# Nanobody mutations against catabolite repression HPr

The target was catabolite repression HPr from Eubacteriales.

Target sequence: MISREMEIKIPSGLDPSTIALFIQIASQYDSSVYVEVKNKKVNAKSIMGMMTLGVPAGGKINVIAKGDDETKAIEHIGKYLNNDLAH

Starting nanobody, numbered sequentially: QVQLVESGGGVVQAGGSLRLSCAASGSLSGYNVLAWYRQAPGNVRRLVAAIITSYNSLNYEDSVRGRFTISRDNAENTVSLQMNSLKPEDTAIYYCNVVKVDLGRLSSDESWGQGTQVTVSS

The two are predicted to dock like this:
């Protein structure tokens, strides 16, 4: 299990479009993935849960992955939220 | 919900190029993510490239960065994937995917094409 704090460096924060791609990325992995903000913990593969977060740019979230591919999941999500993927 | 039809797949030699096209049956206006996935034999379907439409932000899998370019044609309601410097490991069925988020229903609607085969011979 890997738990990692990540800053949202995507200019829009976790808006609907950013959440949609987040879910698609997380869903590529067999590992369970959760996002925790303050006292909310939601399934990163669920649109219903992820839409409740409302985290702005510069906000911080805790990402939790558990499974055989947990390292790849955390790294991919980290690159996405750090805005490191090609434009 | 739109229907998607992919085209442009085929057999190509390593180092070659292909351009995939995904035609939508209606407007892609209001869709949040336009994407290409691929599924290699014996593997799960994986994201290759995506456009976040609200910011025209492009996202690529590490193994294709610099070789593949995702684009959209606003007038033609198409999403394309230009694939250059193809390698045998790019052999897969490529799928077009579009996602629309519905804030009022707290849900998403997505559509998938049937896929197009890309085979890269060494």
């Amino acid at each position: 299990m890997i738990s990692r704090e990540m800053e949202i460096k995507i200019p829009s924060g976790l808006d609907p479009s950013t959440i949609a791609l987040f879910i698609q990325i997380a869903s590529q992995y067999d590992s369970s993935v959760y996002v925790e903000v303050k006292n909310k913990k939601v399934n990163a593969k669920s649109i219903m849960g992820m839409m409740t977060l409302g985290v702005p740019a510069g906000g911080k979230i805790n990402v939790i992955a558990k499974g055989d591919d947990e390292t790849k999941a955390i790294e991919h999500i980290g690159k996405y939220l750090n805005n490191d993927l090609a434009h | 919900q739109v229907q998607l039809v992919e085209s442009g797949g085929g057999v190509v030699q390593a180092g070659g190029s292909l351009r995939l096209s995904c035609a939508a049956s209606g407007s892609l206006s209001g869709y949040n993510v336009l994407a290409w996935y691929r599924q290699a034999p014996g593997n799960v379907r994986r994201l290759v490239a995506a456009i976040i439409t609200s910011y025209n932000s492009l996202n690529y899998e590490d193994s294709v960065r610099g070789r593949f370019t995702i684009s959209r044609d606003n007038a033609e309601n198409t999403v394309s994937l230009q694939m250059n410097s193809l390698k045998p490991e790019d052999t897969a069925i490529y799928y077009c995917n579009v996602v629309k988020v519905d804030l009022g229903r707290l849900s998403s609607d997505e559509s998938w094409g049937q896929g197009t085969q890309v085979t890269v011979s060494s």

All structures were modelled, and whether a mutation strengthened, weakened or maintained binding was computed rather than measured.

## Threonine in place of Val99

With threonine in place of Val99 in the binder's CDR3, predicted binding was much stronger. Valine had only grazed the target's helical Ala20 and Gln24, whereas threonine, similar in shape but bearing a hydroxyl, hydrogen-bonded to Gln24. Binder Asn97 lost its own bond to Gln24, and binder Tyr60 gained a backbone hydrogen bond with target Leu85. A polar group probably suited the neighbouring glutamine amide better than a methyl did. This variant became the template, the design on which further mutations were made.

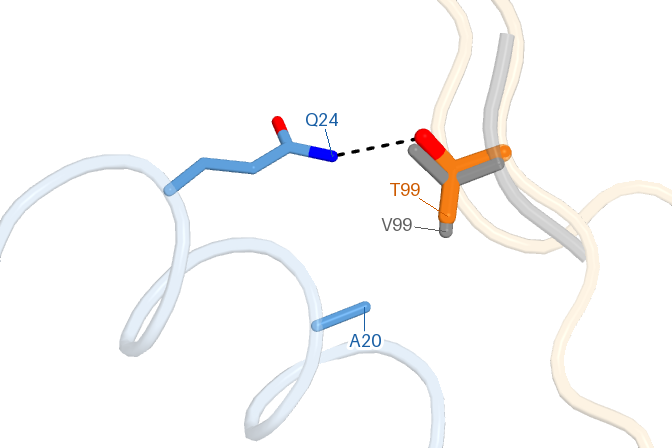
Threonine (new side chain, orange) in place of Val99 (old side chain, gray), with target Ala20 and Gln24 (blue). Each close-up shows one of several predicted models, with close polar atoms joined by dashes; only those that persist from model to model count as bonds in the text.

## Isoleucine in place of Asn32

Isoleucine in place of Asn32 in CDR1 scored far below the template. Asparagine had rested against target Ser17 and hydrogen-bonded to it, a bond that a hydrocarbon side chain cannot make. The variant could not be placed reliably on the target, so its contacts were unknown.

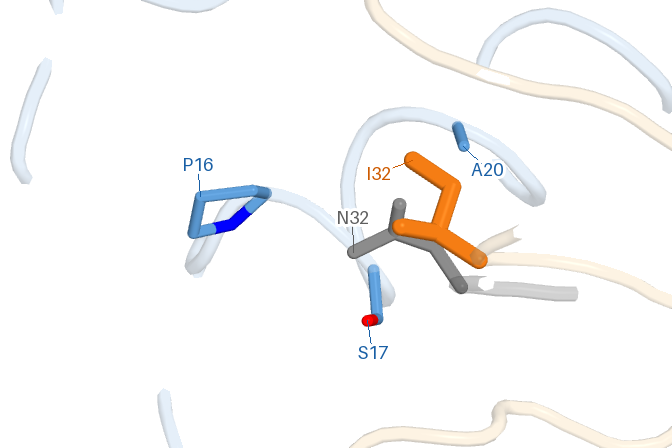
Isoleucine in place of Asn32, with target Pro16, Ser17 and Ala20.

## Serine in place of Asn32

The predicted effect of serine in place of Asn32 was strongly negative. Again, no dependable model of the complex emerged. Serine can form hydrogen bonds, so polarity alone seemed insufficient: meeting target Ser17 may require the reach and shape of the asparagine amide. The template kept Asn32.

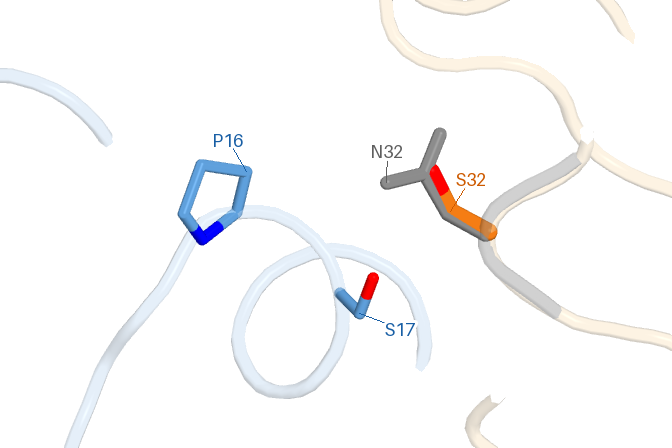
Serine in place of Asn32, with target Pro16 and Ser17.

## Threonine in place of Ser107

Computed binding went down with threonine in place of Ser107 in CDR3. Both residues merely brushed target Ile47. Elsewhere, binder Ser108 came against Ile47, while binder Tyr55 lost contact with target Ile10. These shifts offered no clear explanation, and Ser107 was retained.

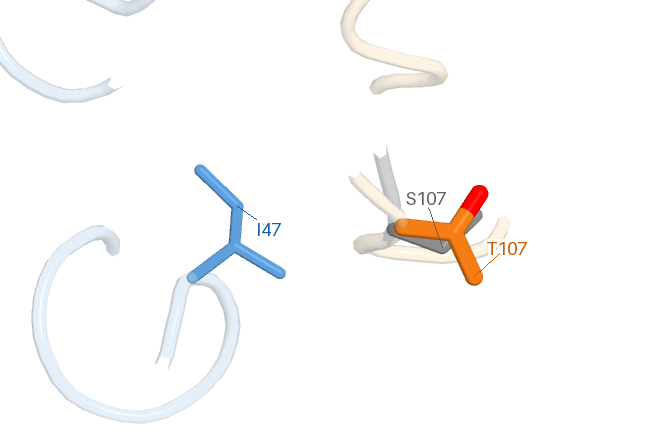
Threonine in place of Ser107, with target Ile47.

## Tryptophan in place of Tyr55

Tryptophan in place of Tyr55 in CDR2 was predicted to be highly deleterious. Tyrosine had lain against target Ile10 and the loop residue Ser12, but the variant's position on the target was uncertain. The larger ring system may have fitted this site poorly.

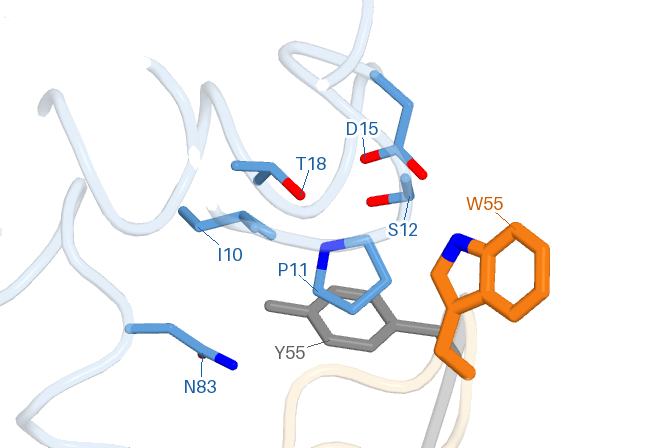
Tryptophan in place of Tyr55, laid onto the template's pose, with target Ile10, Pro11, Ser12, Asp15, Thr18 and Asn83.

## Phenylalanine in place of Tyr55

Predicted binding was much weaker with phenylalanine in place of Tyr55. The ring still met target Ile10 and Ser12, but binder Leu58 and Tyr60 lost their backbone hydrogen bonds with target His87 and Leu85, respectively. Tyrosine's hydroxyl, the only chemical difference, apparently mattered, although the contacts did not reveal how. Tyr55 stayed in the template.

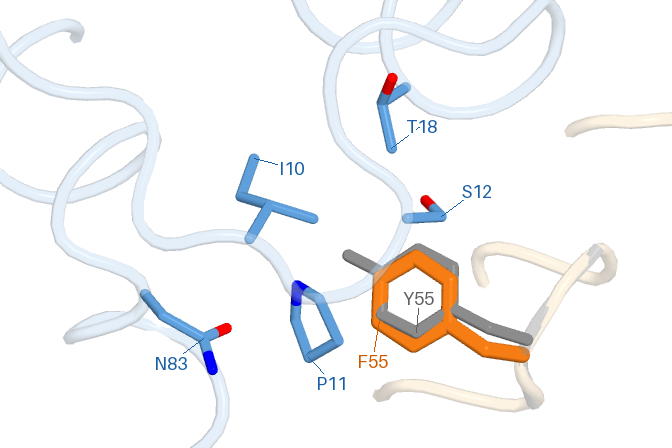
Phenylalanine in place of Tyr55, with target Ile10, Pro11, Ser12, Thr18 and Asn83.

## Isoleucine in place of Val33

The variant with isoleucine in place of Val33 in CDR1 scored far below the template and was set aside. Like valine, isoleucine sat against target Ala20 and Leu21. In CDR2, however, Ile52 lost contact with target Tyr80, Ser54 with Asp15, and Tyr55 with Ile10. The extra carbon may have crowded an already filled space and disturbed the adjacent loop.

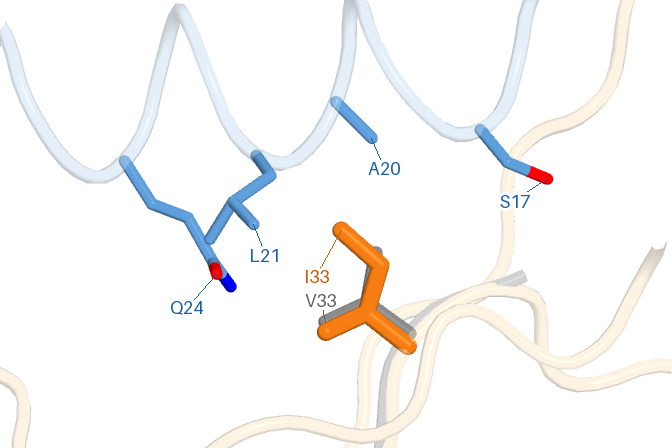
Isoleucine in place of Val33, with target Ser17, Ala20, Leu21 and Gln24.

## Histidine in place of Val101

Histidine in place of Val101 in CDR3 sent computed binding sharply down. Valine had made a nonpolar contact with target Pro16, whereas the variant yielded no trustworthy binding arrangement. A larger, polar ring was probably ill suited to that surface, and Val101 was kept.

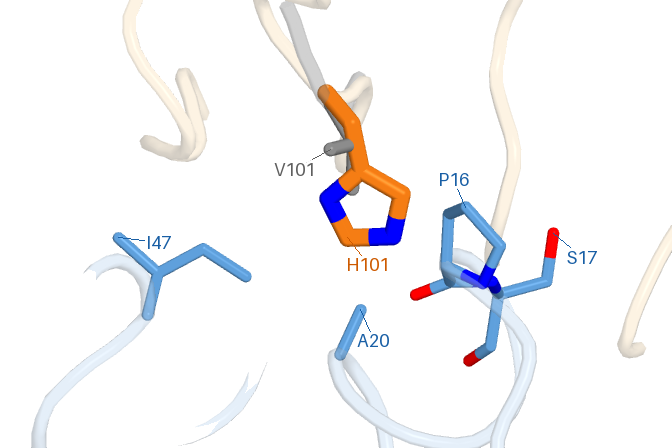
Histidine in place of Val101, laid onto the template's pose, with target Pro16, Ser17, Ala20 and Ile47.

## Leucine in place of Ser108

Leucine in place of Ser108 in CDR3 was predicted to be beneficial. Serine had scarcely reached target Ile47, while leucine nestled against Ala20, Ile23 and Ile47, a hydrophobic patch formed by helical residues. Covering this patch plausibly accounted for the gain. Binder Asn97 also recovered its hydrogen bond to target Gln24, although binder Ser54 lost one to Asp15. The variant became the new template.

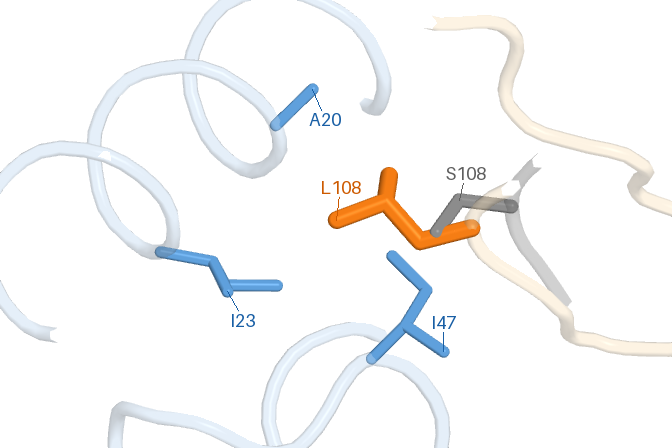
Leucine in place of Ser108, with target Ala20, Ile23 and Ile47.

## Phenylalanine in place of Leu108

Phenylalanine in place of Leu108 had a large negative predicted effect. It contacted the same target residues, Ala20, Ile23 and Ile47, but the bond between binder Asn97 and target Gln24 disappeared. Hydrophobicity was apparently not enough, and the rigid ring may have fitted less well than leucine's smaller, branched chain.

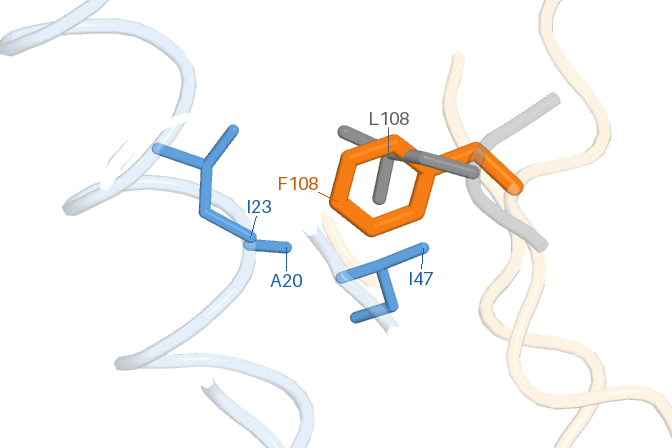
Phenylalanine in place of Leu108, with target Ala20, Ile23 and Ile47.

## Aspartate in place of Leu108

With aspartate in place of Leu108, predicted binding was far weaker. The complex could not be modelled with confidence. Burying a carboxylate where leucine had met target Ala20, Ile23 and Ile47 would probably mean shedding water without gaining a polar partner. Leu108 remained in the template.

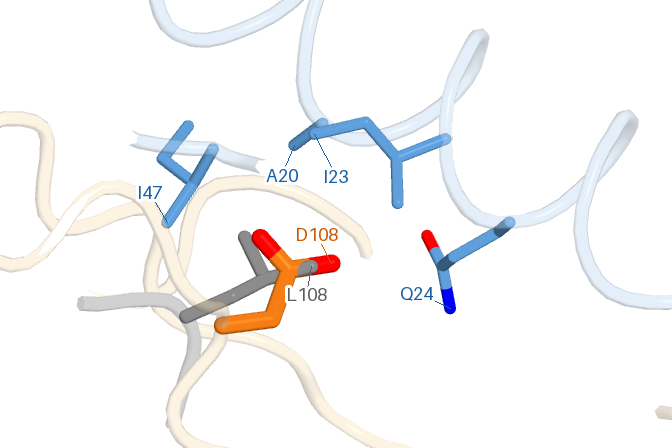
Aspartate in place of Leu108, laid onto the template's pose, with target Ala20, Ile23, Gln24 and Ile47.

## Alanine in place of Leu106

Alanine in place of Leu106 in CDR3 was predicted to be roughly neutral. Leucine had touched target Met48 and Met51, and alanine retained only Met48. Meanwhile, binder Val101 gained contact with target Ile47, and binder Glu110 hydrogen-bonded to Gln24. Either the Met51 contact contributed little or these gains offset its loss. The template was unchanged.

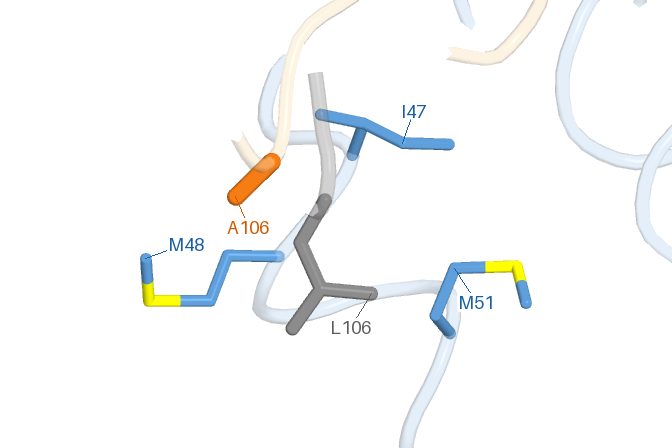
Alanine in place of Leu106, with target Ile47, Met48 and Met51.

## Isoleucine in place of Leu106

Computed binding went down steeply with isoleucine in place of Leu106, and the mutation was dropped. The side chain kept target Met48 but exchanged Met51 for Ile47. Binder Leu58, Tyr60 and Arg65 lost hydrogen bonds to the target's C-terminal backbone at His87, Leu85 and Asp84, respectively. Because alanine had been tolerated, branching close to the backbone seemed a likelier cause than the missing Met51 contact.

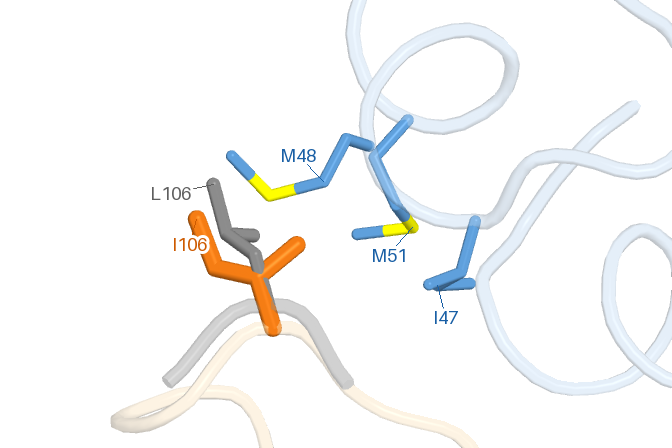
Isoleucine in place of Leu106, with target Ile47, Met48 and Met51.

## Aspartate in place of Tyr55

Aspartate in place of Tyr55 scored below the template. In that template, tyrosine lay along target Ser12 and Asp15 and hydrogen-bonded to Asp15. Aspartate bonded to Ser12 instead, while binder Ser54 took up a bond to Asp15. Losing the ring's surface and bringing negative charge near Asp15 may both have been costly, and tyrosine was retained.

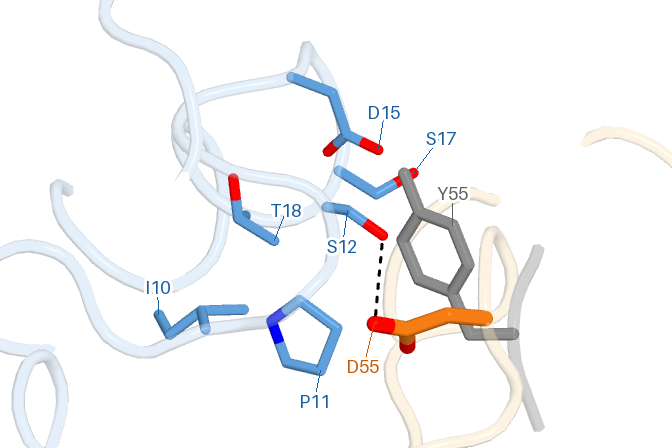
Aspartate in place of Tyr55, with target Ile10, Pro11, Ser12, Asp15, Ser17 and Thr18.

## Phenylalanine in place of Leu103

Phenylalanine in place of Leu103 in CDR3 left predicted binding essentially unchanged. It preserved leucine's contact with target Pro16 and extended to Met51. Binder Val101 also reached target Ile47, and binder Glu110 bonded to Gln24. The position seemed to accept a larger hydrophobic group without profiting from it, so the template kept Leu103.

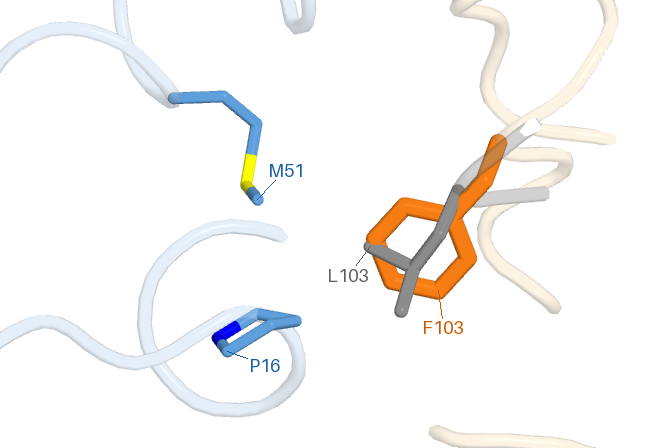
Phenylalanine in place of Leu103, with target Pro16 and Met51.

## Arginine in place of Ser54

The predicted effect of arginine in place of Ser54 in CDR2 was positive. Serine had been in marginal contact with target Ser17, and arginine only skimmed Asp15 and Ser17. Elsewhere, binder Val33 gained contact with target Ala20, and binder Val101 with Ile47. Attraction to the acidic Asp15 may have helped, but no salt bridge appeared and the cause remained uncertain. This variant became the template.

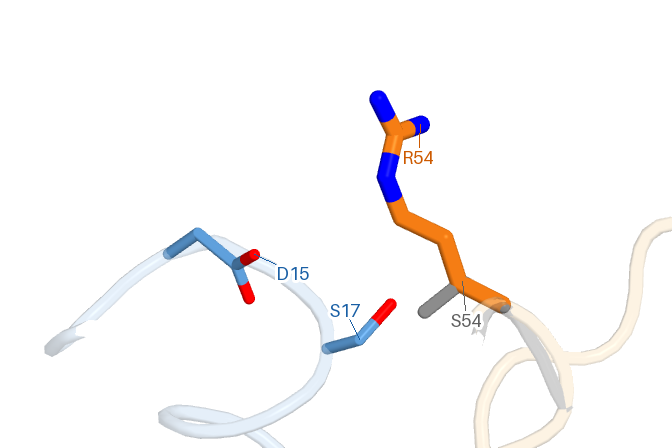
Arginine in place of Ser54, with target Asp15 and Ser17.

## Lysine in place of Tyr55

Lysine in place of Tyr55 was predicted to be deleterious and was not adopted. It still touched target Ser12 and replaced tyrosine's hydrogen bond to Asp15 with a salt bridge, while binder Val33 lost contact with target Ala20. Complementary charge thus did not make up for tyrosine. Taken together, the variants at this position suggested a preference for a single ring with a polar tip.

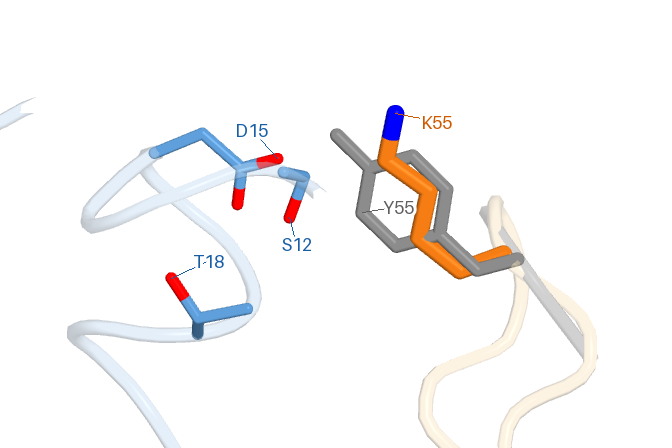
Lysine in place of Tyr55, with target Ser12, Asp15 and Thr18.

## The final design

The best design carried threonine in place of Val99, leucine in place of Ser108 and arginine in place of Ser54. Its predicted binding was much stronger than that of the starting nanobody, and its interface was modelled with confidence.

Final sequence: QVQLVESGGGVVQAGGSLRLSCAASGSLSGYNVLAWYRQAPGNVRRLVAAIITRYNSLNYEDSVRGRFTISRDNAENTVSLQMNSLKPEDTAIYYCNVTKVDLGRLSLDESWGQGTQVTVSS

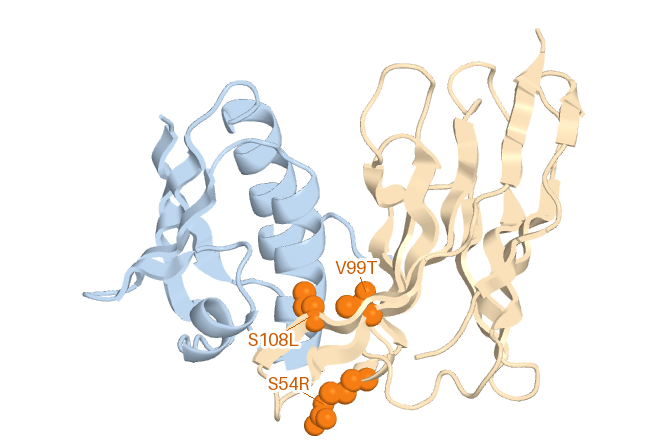
The whole final complex, with the target in pale blue, the binder in pale orange and the side chains that differ from the start as orange spheres.

## What the predictions favored on this target

The predictions favored a binder that covered the target's helical surface from Pro16 to Gln24, together with Ile47. Its nonpolar parts were best met by aliphatic side chains of modest size: Val33 against target Ala20 and Leu21, Val101 against Pro16 and Ile47, and Leu108 against Ala20, Ile23 and Ile47. Its polar parts favored specific hydrogen-bonding partners, namely Asn32 for target Ser17 and Thr99 for Gln24. Beside the target's Ser12 and Asp15, Tyr55 outscored every replacement tried, and arginine was preferred to serine at binder position 54.

The final model also relied on binder positions that were never varied. Ala50, Ile52 and Asn59 covered target Leu21, Tyr37 and Asn97 bonded to Gln24, Arg46 and Leu47 bonded to Gln28, and Asp62 formed a salt bridge with Lys79. Leu58, Tyr60 and Arg65 held the target's C-terminal backbone, and losses there accompanied some of the large predicted declines.

The predictions argued against larger side chains at binder positions 33 and 101, phenylalanine or aspartate at 108, isoleucine at 106, threonine at 107, and the tested replacements of Asn32 and Tyr55. Phenylalanine at 103 and alanine at 106 were tolerated, suggesting that contact with target Met51 mattered little. Overall, they favored closely matched size and polarity over added bulk.